# Designing a minibinder for a Rhododendron SCP domain-containing protein

A histidine, whose ring can both donate and accept hydrogen bonds, sits on a loop at the binding site of our target, an SCP domain-containing protein from Rhododendron. The binder is a 78-residue miniprotein. All structures and binding effects here come from computation, not experiment.

Target sequence: MGSSSDIASLALVCLTLLAMLHSSHGQNSPQDYLNAHNSARSAVGVGPMTWDANVAAFAQQYANQRIGDCALRHSGGGGKYGENLAIGSGDFTGAVAVGLWVGEKPDYNYNSNTCAAGRVCGHYTQVVWRNSVRLGCARVRCNSGSWFITCNYDPPGNYVGQRPY

Starting binder: MKEKVKEFELAEGVILRLIMVYSDDDEEEPLYYRAIVEFPDGDQFVVGKAYSKEEVLEGFKDLEPEIWEAVRKALEAL

In silico complex, binder last:
């Protein structure tokens, strides 16, 4: 009797832990994007971003325009925002997309403010750009089944010749 | 598991990274592929897991036709 009850309780705890882990990795909430950005920012001593509804509305409107073609094209940020994009098939979440952008960090040399030859670091430097303080992101399922993810940043980062932090 | 990574230049500044994952027992055929197309500005198009070259191509179906054809040719040369 106690053994059966203990087994059922343990199984329930395991299932909830697994669900929480999956939720943490498989979600696309504002907090999922913020957590991923702010983790990378904290690692280099940069203050957190906050979610901004106007920036997010811009991101959502642009993402909606991509549903039909799923084209990896920048919006231009409306002339106001920085922008990071990614497209992926399968289980492609906000946290995964931010992970791709942050994954440029090993190629970035802070002391010289340069990127390794043949590489691009501008997605990472935008993520950790100190003066970019407002974030808005969106994910859409394209008609084809791929996911289109965009994040916009206010103020924009990546000014030529400036370090991100 | 063992991974091998091959890179192909599909066009000026457009790189395919193909990650082939093998079992420890069989290094002749990959268990699955992961694939990334990276553009000159660093933007990425990702196929997270595919069980054949054909599935890699299907995962990239939203690429511009010229780039998609370059992926197809790179996979054939593999």
């Amino acid at each position: 009797m106690g053994s059966s009850s203990d087994i059922a309780s343990l199984a329930l705890v395991c299932l909830t832990l697994l669900a929480m882990l999956h939720s943490s990795h498989g979600q696309n909430s504002p907090q999922d994007y913020l957590n991923a950005h702010n983790s990378a920012r904290s690692a280099v001593g940069v203050g957190p971003m906050t979610w901004d509804a106007n920036v997010a509305a811009f991101a959502q409107q642009y993402a909606n325009q991509r549903i039909g073609d799923c084209a990896l094209r920048h919006s231009g940020g409306g002339g106001k925002y920085g922008e990071n994009l990614a497209i992926g098939s399968g289980d492609f979440t906000g946290a995964v997309a931010v992970g791709l952008w942050v994954g440029e960090k090993p190629d970035y040399n802070y002391n010289s403010n340069t990127c390794a030859a043949g590489r691009v670091c501008g997605h990472y430097t935008q993520v950790v750009w100190r003066n970019s303080v407002r974030l808005g992101c969106a994910r859409v399922r394209c008609n084809s089944g791929s996911w289109f993810i965009t994040c916009n940043y206010d103020p924009p980062g990546n000014y030529v010749g400036q370090r991100p932090y | 598991m063992k991974e091998k990574v091959k890179e192909f230049e599909l066009a000026e500044g457009v790189i395919l990274r193909l990650i082939m994952v093998y079992s420890d027992d069989d290094e002749e055929e990959p268990l699955y592929y992961r694939a990334i197309v990276e553009f000159p500005d660093g933007d990425q198009f990702v196929v997270g897991k595919a069980y054949s070259k054909e599935e890699v191509l299907e995962g990239f179906k939203d690429l511009e036709p010229e780039i998609w054809e370059a992926v197809r040719k790179a996979l054939e040369a593999l």

The binder's fourth strand pairs its backbone with target Ile87 and Ser89, while nearby side chains meet the target's loops and helices. Each variant is made from, and compared with, the best design so far, called the reference. Substitutions are always in the binder.

## V46T/K61N

Binder Val46, on strand 4, makes backbone hydrogen bonds with target Ile87 and Ser89 and rests against Phe92 and Leu100. The binder's loop residue Lys61 touches target Ser144 and bonds to its backbone. How does V46T/K61N look for binding?

Prediction: Poor; modelled binding deteriorates, and the starting design remains the reference. The variant has no reliable placement. Threonine may put an unwelcome hydroxyl against a hydrophobic patch, or the shorter asparagine may miss target Ser144.

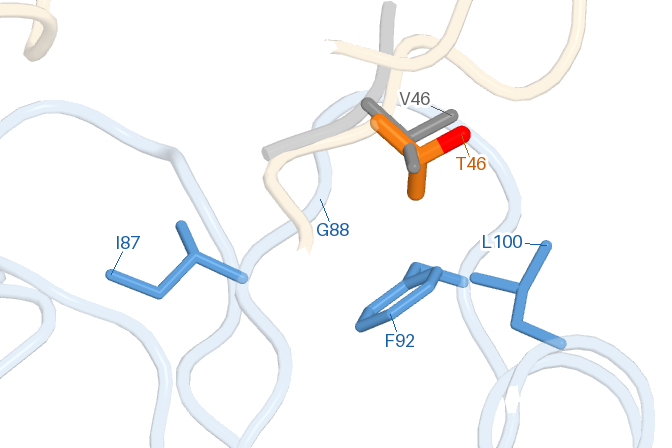
V46T beside target Ile87, Gly88, Phe92 and Leu100, with the old side chain gray, the new one orange and target residues blue. Each close-up shows one of several predicted models, with close polar atoms joined by dashes; the description keeps to bonds found in a majority of the models.

## D43E/K61Y

Binder Asp43, on strand 4, touches target Leu72 and His74 and hydrogen-bonds to His74 and His123. Binder Lys61 meets target Ser144. Does D43E/K61Y make a better or a worse binder?

Prediction: A far worse binder is expected, with an uncertain position on the target. Glutamate keeps the charge but adds a carbon, which could misalign the histidine bonds. The bulky tyrosine may also contribute.

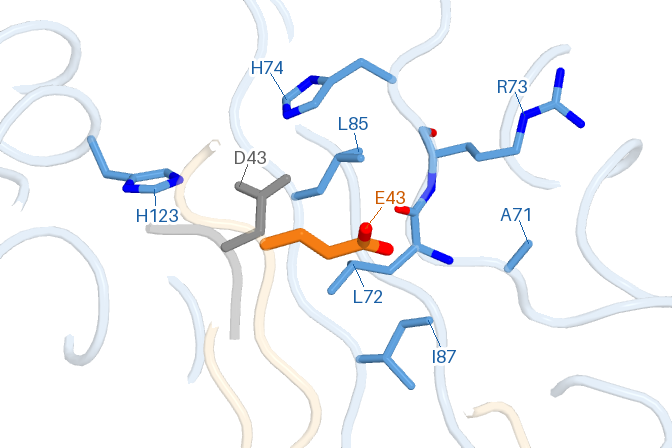
D43E laid onto the reference pose, near target Leu72, His74 and His123.

## I15T/D43S

Binder Ile15, on strand 2, has no lasting target contact, whereas Asp43 engages the target's histidine pair. If we introduce I15T/D43S, should we expect improvement?

Prediction: No, expect a steep decline. No dependable arrangement emerges. Serine probably lacks the reach and charge to replace aspartate, although threonine could also disturb the binder's fold.

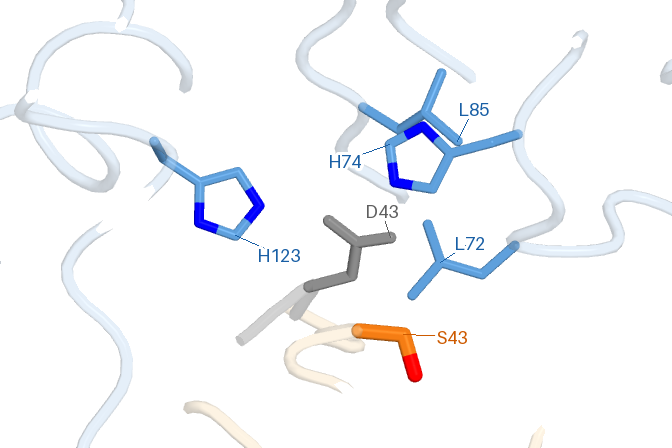
D43S with target Leu72, His74, Leu85 and His123.

## F39A/D41G

Binder Phe39, on strand 3, leans on target Leu72. Asp41, in the following loop, grazes target His74, Val120 and His123. How does F39A/D41G look for binding?

Prediction: Very poor; computed binding falls sharply. The new contacts cannot be established. Alanine removes the ring that covers target Leu72, and glycine may loosen the binder's loop.

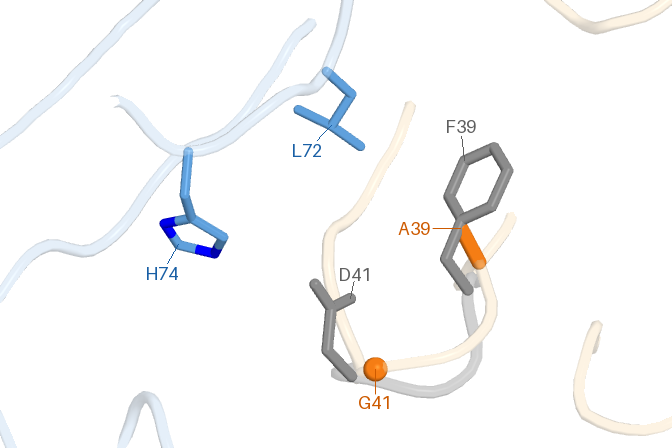
F39A/D41G beside target Leu72 and His74.

## F39L/D41M

The same binder residues, Phe39 against target Leu72 and Asp41 near the target histidines, now become leucine and methionine. Is the F39L/D41M binder better or worse?

Prediction: Much worse, and its modelled position is unresolved. Hydrophobic character alone may be insufficient at position 39, or the loop may need its aspartate. The paired substitutions leave both readings open.

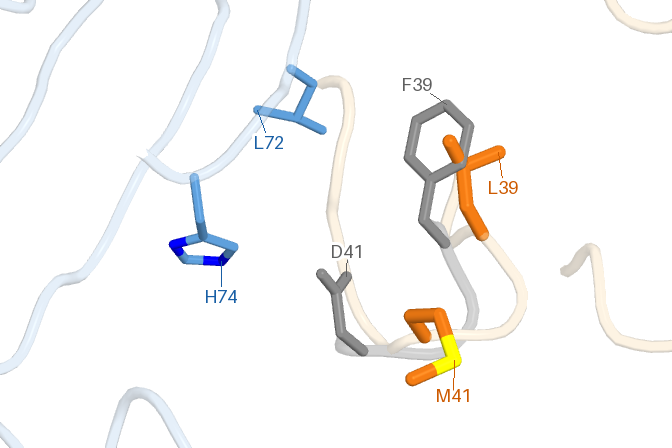
F39L/D41M beside target Leu72 and His74.

## D43Q/K61Q

Binder Asp43 bonds to target His74 and His123, and binder Lys61 to the backbone of target Ser144. Should we expect D43Q/K61Q to improve the binder?

Prediction: No, expect a large decline. The complex is too uncertain to inspect. Glutamine can hydrogen-bond, but it is longer than aspartate and neutral, so it may suit the histidines poorly. An effect of losing lysine cannot be excluded.

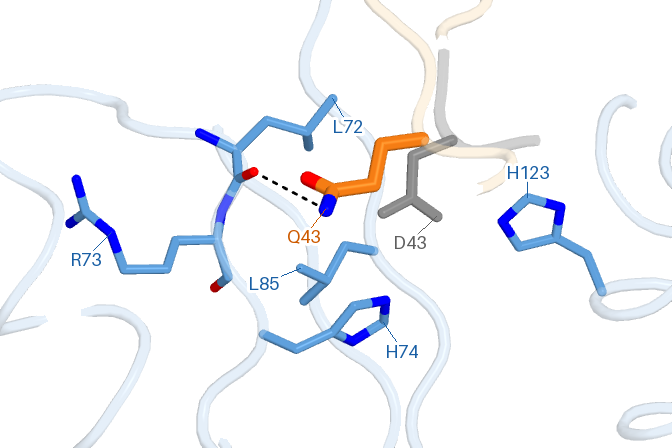
D43Q among target Leu72, Arg73, His74, Leu85 and His123.

## E38K/D43S

Binder Glu38, on strand 3, brushes target Arg119, while binder Asp43 links the target histidines. How does E38K/D43S look for binding?

Prediction: Very poor; predicted binding deteriorates greatly, with no trustworthy pose. Serine at position 43 has now fared badly with different partners, which points toward the lost aspartate without isolating it.

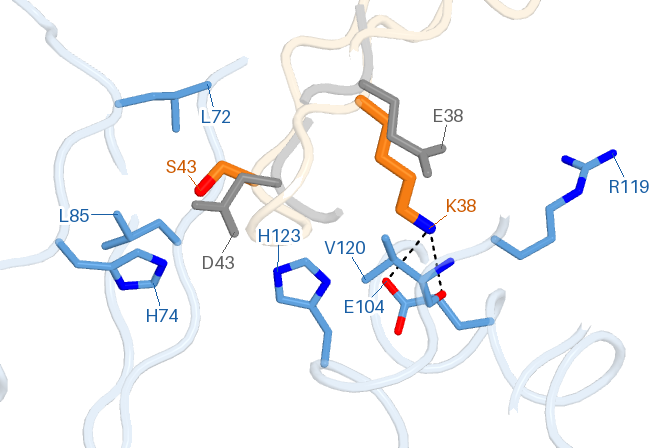
E38K/D43S with target His74, Glu104, Arg119 and His123.

## E38D/P40V

Binder Glu38 lightly touches target Arg119, and the binder's loop residue Pro40 just reaches target Val120. Does E38D/P40V give a better or a worse binder?

Prediction: A far worse one, which cannot be placed reliably. Those faint contacts do not explain the loss. The cause may be internal, since aspartate is a poor strand former and valine lacks proline's backbone constraint.

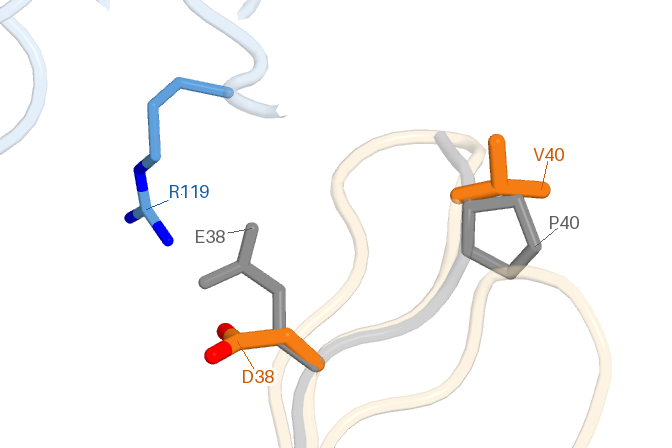
E38D/P40V laid onto the reference pose, with target Arg119.

## E38R/G48P

Binder Glu38 skims target Arg119. Binder Gly48, in the loop after strand 4, has only marginal contact with target Ser89. If we introduce E38R/G48P, should we expect improvement?

Prediction: Yes, improvement is expected, and this variant becomes the reference. Pro48 lies against target Phe92. Binder Ile36 gains contact with target Leu100 and binder Phe45 with target Gly88, while binder Asp62 loses its contact with target Cys70.

Proline plausibly adds nonpolar surface and stiffens the loop. Arg38 sits near the like charge of target Arg119, which offers no obvious benefit, but neither substitution is tested alone.

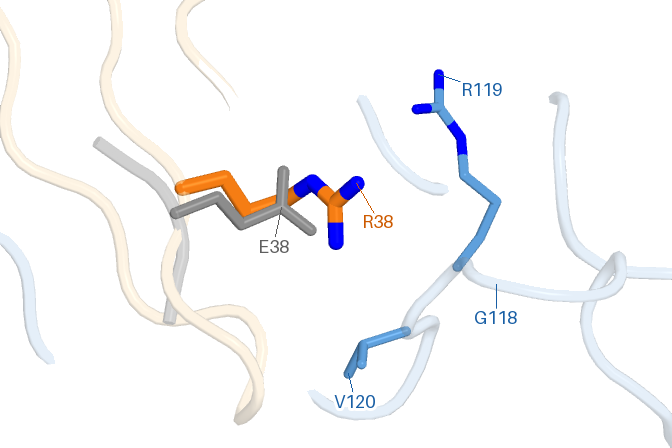
E38R beside target Gly118, Arg119 and Val120.

## G42D/Q44I

On binder strand 4, Gly42 grazes target Glu104, Val120 and His123. Binder Gln44 pairs with the backbone of target Ile87, and both touches target Leu100 and bonds to its backbone. How does G42D/Q44I look for binding?

Prediction: Very poor; expected binding drops far below the reference, which keeps E38R/G48P. The pose is uncertain. Aspartate might crowd the site or repel target Glu104, and branched isoleucine might fit badly.

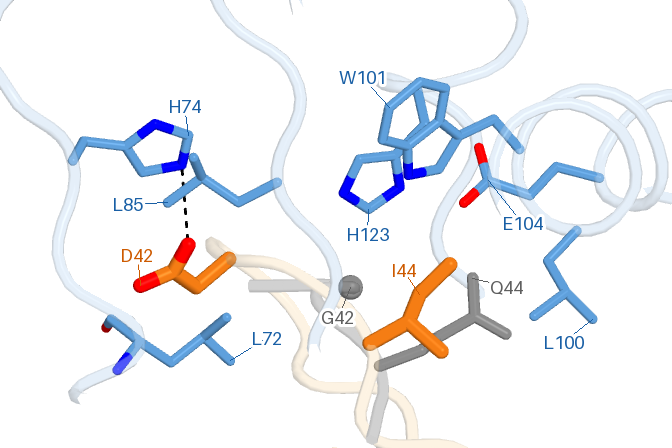
G42D/Q44I with target Leu100, Trp101, Glu104 and His123.

## V46N/D62Y

Binder Val46 joins the strand pairing and covers target Phe92 and Leu100. The binder's loop residue Asp62 hydrogen-bonds to target Ser144 and Ser146. Does V46N/D62Y make the binder better or worse?

Prediction: Far worse, with no settled placement. As with threonine, a polar group at position 46 may mismatch the hydrophobic patch. Tyrosine may also be too large to preserve the serine bonds.

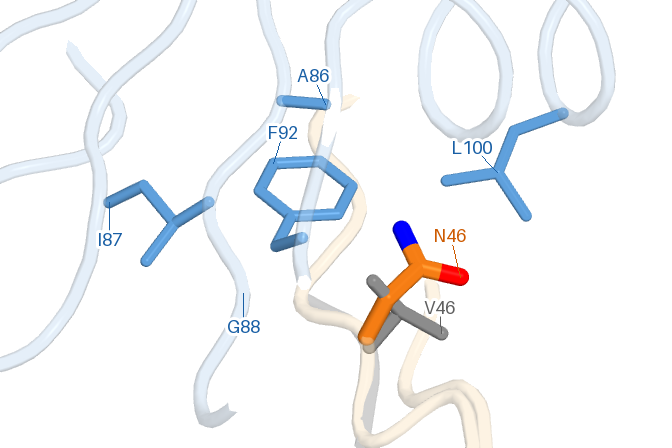
V46N laid onto the reference pose, near target Ile87, Phe92 and Leu100.

## E7D/D43G

Binder Glu7, on strand 1, forms a salt bridge with target Arg119. Binder Asp43 touches target Leu72 and bonds to the histidine pair. Should we expect improvement from E7D/D43G?

Prediction: No, expect a severe decline. The new interface is undefined, but glycine has no side chain to offer the histidines, a likely cost. Shortening residue 7 could also strain its salt bridge.

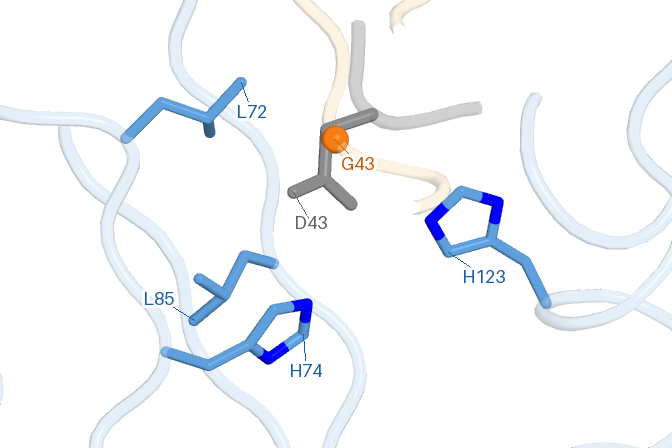
D43G with target Leu72, His74, Leu85 and His123.

## E7Q/P40Y

Binder Glu7 pairs its charge with target Arg119, and binder Pro40 brushes target Val120. How does E7Q/P40Y look for binding?

Prediction: Unremarkable, with computed binding about the same, so the reference stays. Gln7 has no steady target contact, and Tyr40 only grazes target Val120. Binder Lys61 and Asp62 gain contacts with target Ser144 and Cys70, respectively. Neither the salt bridge nor the proline appears essential, so proline loss alone is unlikely to explain E38D/P40V.

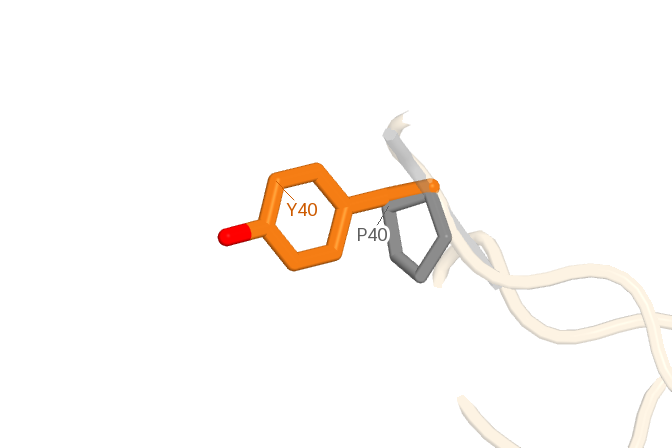
P40Y, with no target residue close enough to be drawn.

## E7Y/V47N

Binder Glu7 bridges to target Arg119, while Val47, on binder strand 4, scarcely reaches target Ser89. Is the E7Y/V47N binder better or worse?

Prediction: Neither; it stays comparable and is not carried forward. Asn47 hydrogen-bonds to target Ser89, while Tyr7 finds no lasting partner. Binder Lys61 gains contact with target Ser144, and binder Ile36 leaves target Leu100. These changes may cancel, or each may matter little.

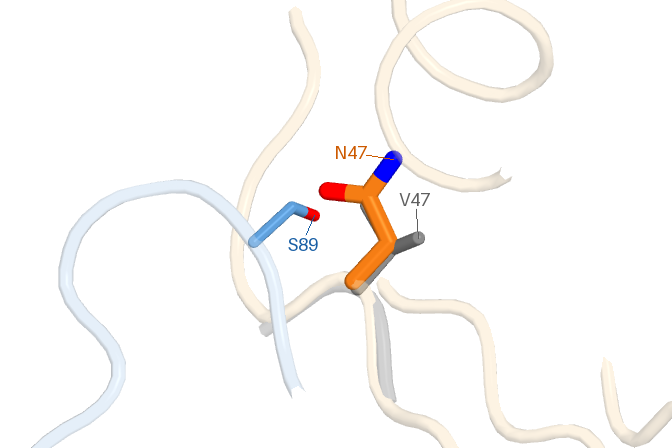
V47N beside target Ser89.

## D41N/G59T

Binder Asp41 lies at the fringe of target His74, Val120 and His123. Gly59, in the binder's first helix, hydrogen-bonds through its backbone to target Ser89. If we introduce D41N/G59T, should the binder improve?

Prediction: No, expect a large decline, with no credible pose. Threonine may obstruct the close approach that glycine allows. Alternatively, the charge of Asp41 may matter despite its light contacts.

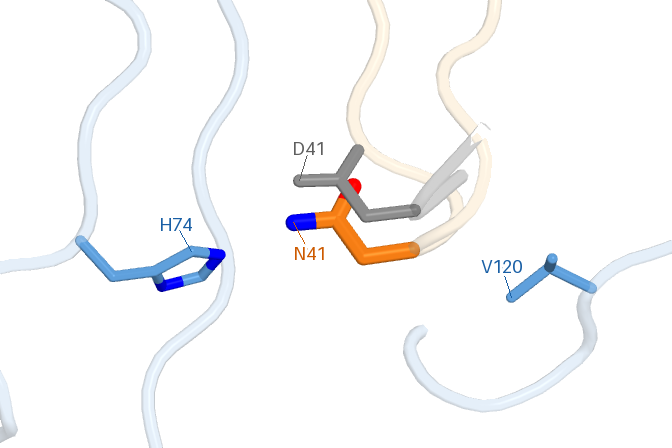
D41N beside target His74 and Val120.

## G42F/G59S

Binder Gly42 skirts target Glu104, Val120 and His123, and the backbone of binder Gly59 bonds to target Ser89. Does G42F/G59S produce a better or a worse binder?

Prediction: A much worse binder, whose orientation remains unclear. Either glycine may occupy a space too tight for a side chain. That fits the earlier variants at these positions, though neither is changed alone.

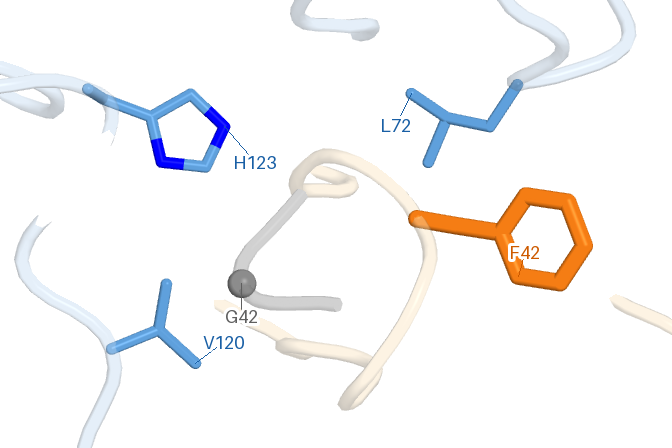
G42F laid onto the reference pose, with target Leu72, Val120 and His123.

## Q44F/L78V

Binder Gln44 pairs with target Ile87 and meets target Leu100 through packing and a hydrogen bond. Leu78, at the binder's C-terminus, has no persistent target contact. Does Q44F/L78V make a better or a worse binder?

Prediction: A far better binder is expected, and it becomes the reference. Phe44 keeps the backbone pairing and nestles against target Ala86, Leu100 and Trp101, while Val78 makes no steady contact. Binder Phe45 gains target Leu72 and loses Gly88, and binder Lys61 settles against target Ser144 and Gly145. Binder Ile36 loses its contact with target Leu100, and binder Gly59 its bond to target Ser89.

The aromatic ring probably fills this hydrophobic surface more fully than glutamine or isoleucine can, although a contribution from L78V remains possible.

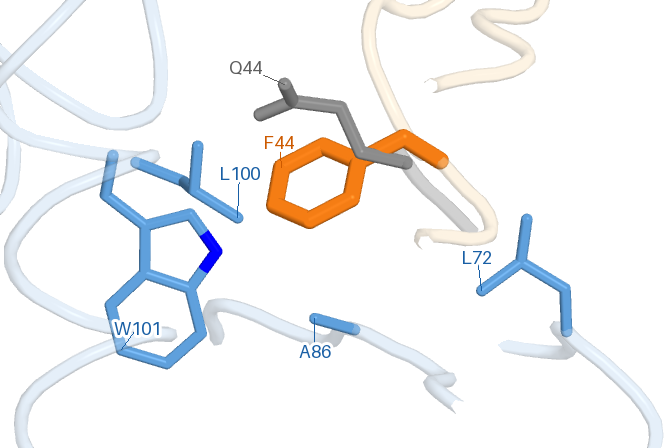
Q44F with target Leu72, Ala86, Leu100 and Trp101.

## E38R/Q44F/G48P/L78V

The best design overall carries these four substitutions and is predicted to bind far better than the start. In its confidently modelled interface, binder Arg38 forms a salt bridge with target Glu104, while binder Arg17 lies near the like charge of target Arg119.

Final binder: MKEKVKEFELAEGVILRLIMVYSDDDEEEPLYYRAIVRFPDGDFFVVPKAYSKEEVLEGFKDLEPEIWEAVRKALEAV

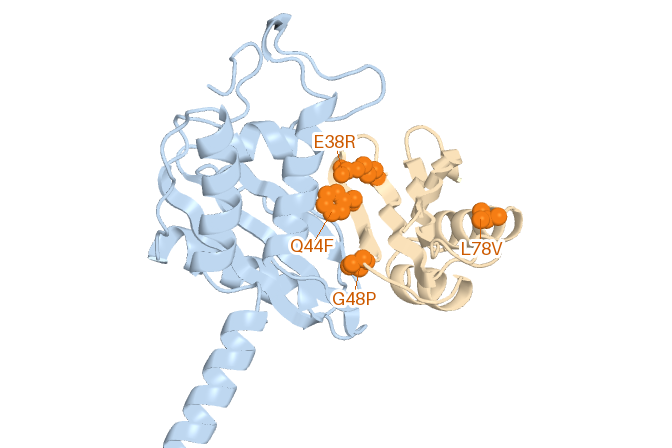
The whole final complex, with the target pale blue, the binder pale orange and side chains that differ from the start as orange spheres.

## What this target wants from a binder

The predictions favor a strand whose backbone pairs with target Ile87 and Ser89, supported by hydrophobic side chains. On the binder, that means phenylalanine at 44 against target Leu100 and Trp101, valine at 46 and proline at 48 against target Phe92, and phenylalanines at 39 and 45 against target Leu72.

They also favor short acidic side chains: binder Asp43 for target His74 and His123 and, on thinner evidence, binder Asp62 for target Ser144 and Ser146. Binder positions 7, 40 and 47 tolerate some change.

Because substitutions come in pairs, each preference is an inference. The predictions argue most consistently against replacing binder Asp43, and also against polar residues at 46, side chains at the glycines 42 and 59, and replacing Phe39 or Asp41.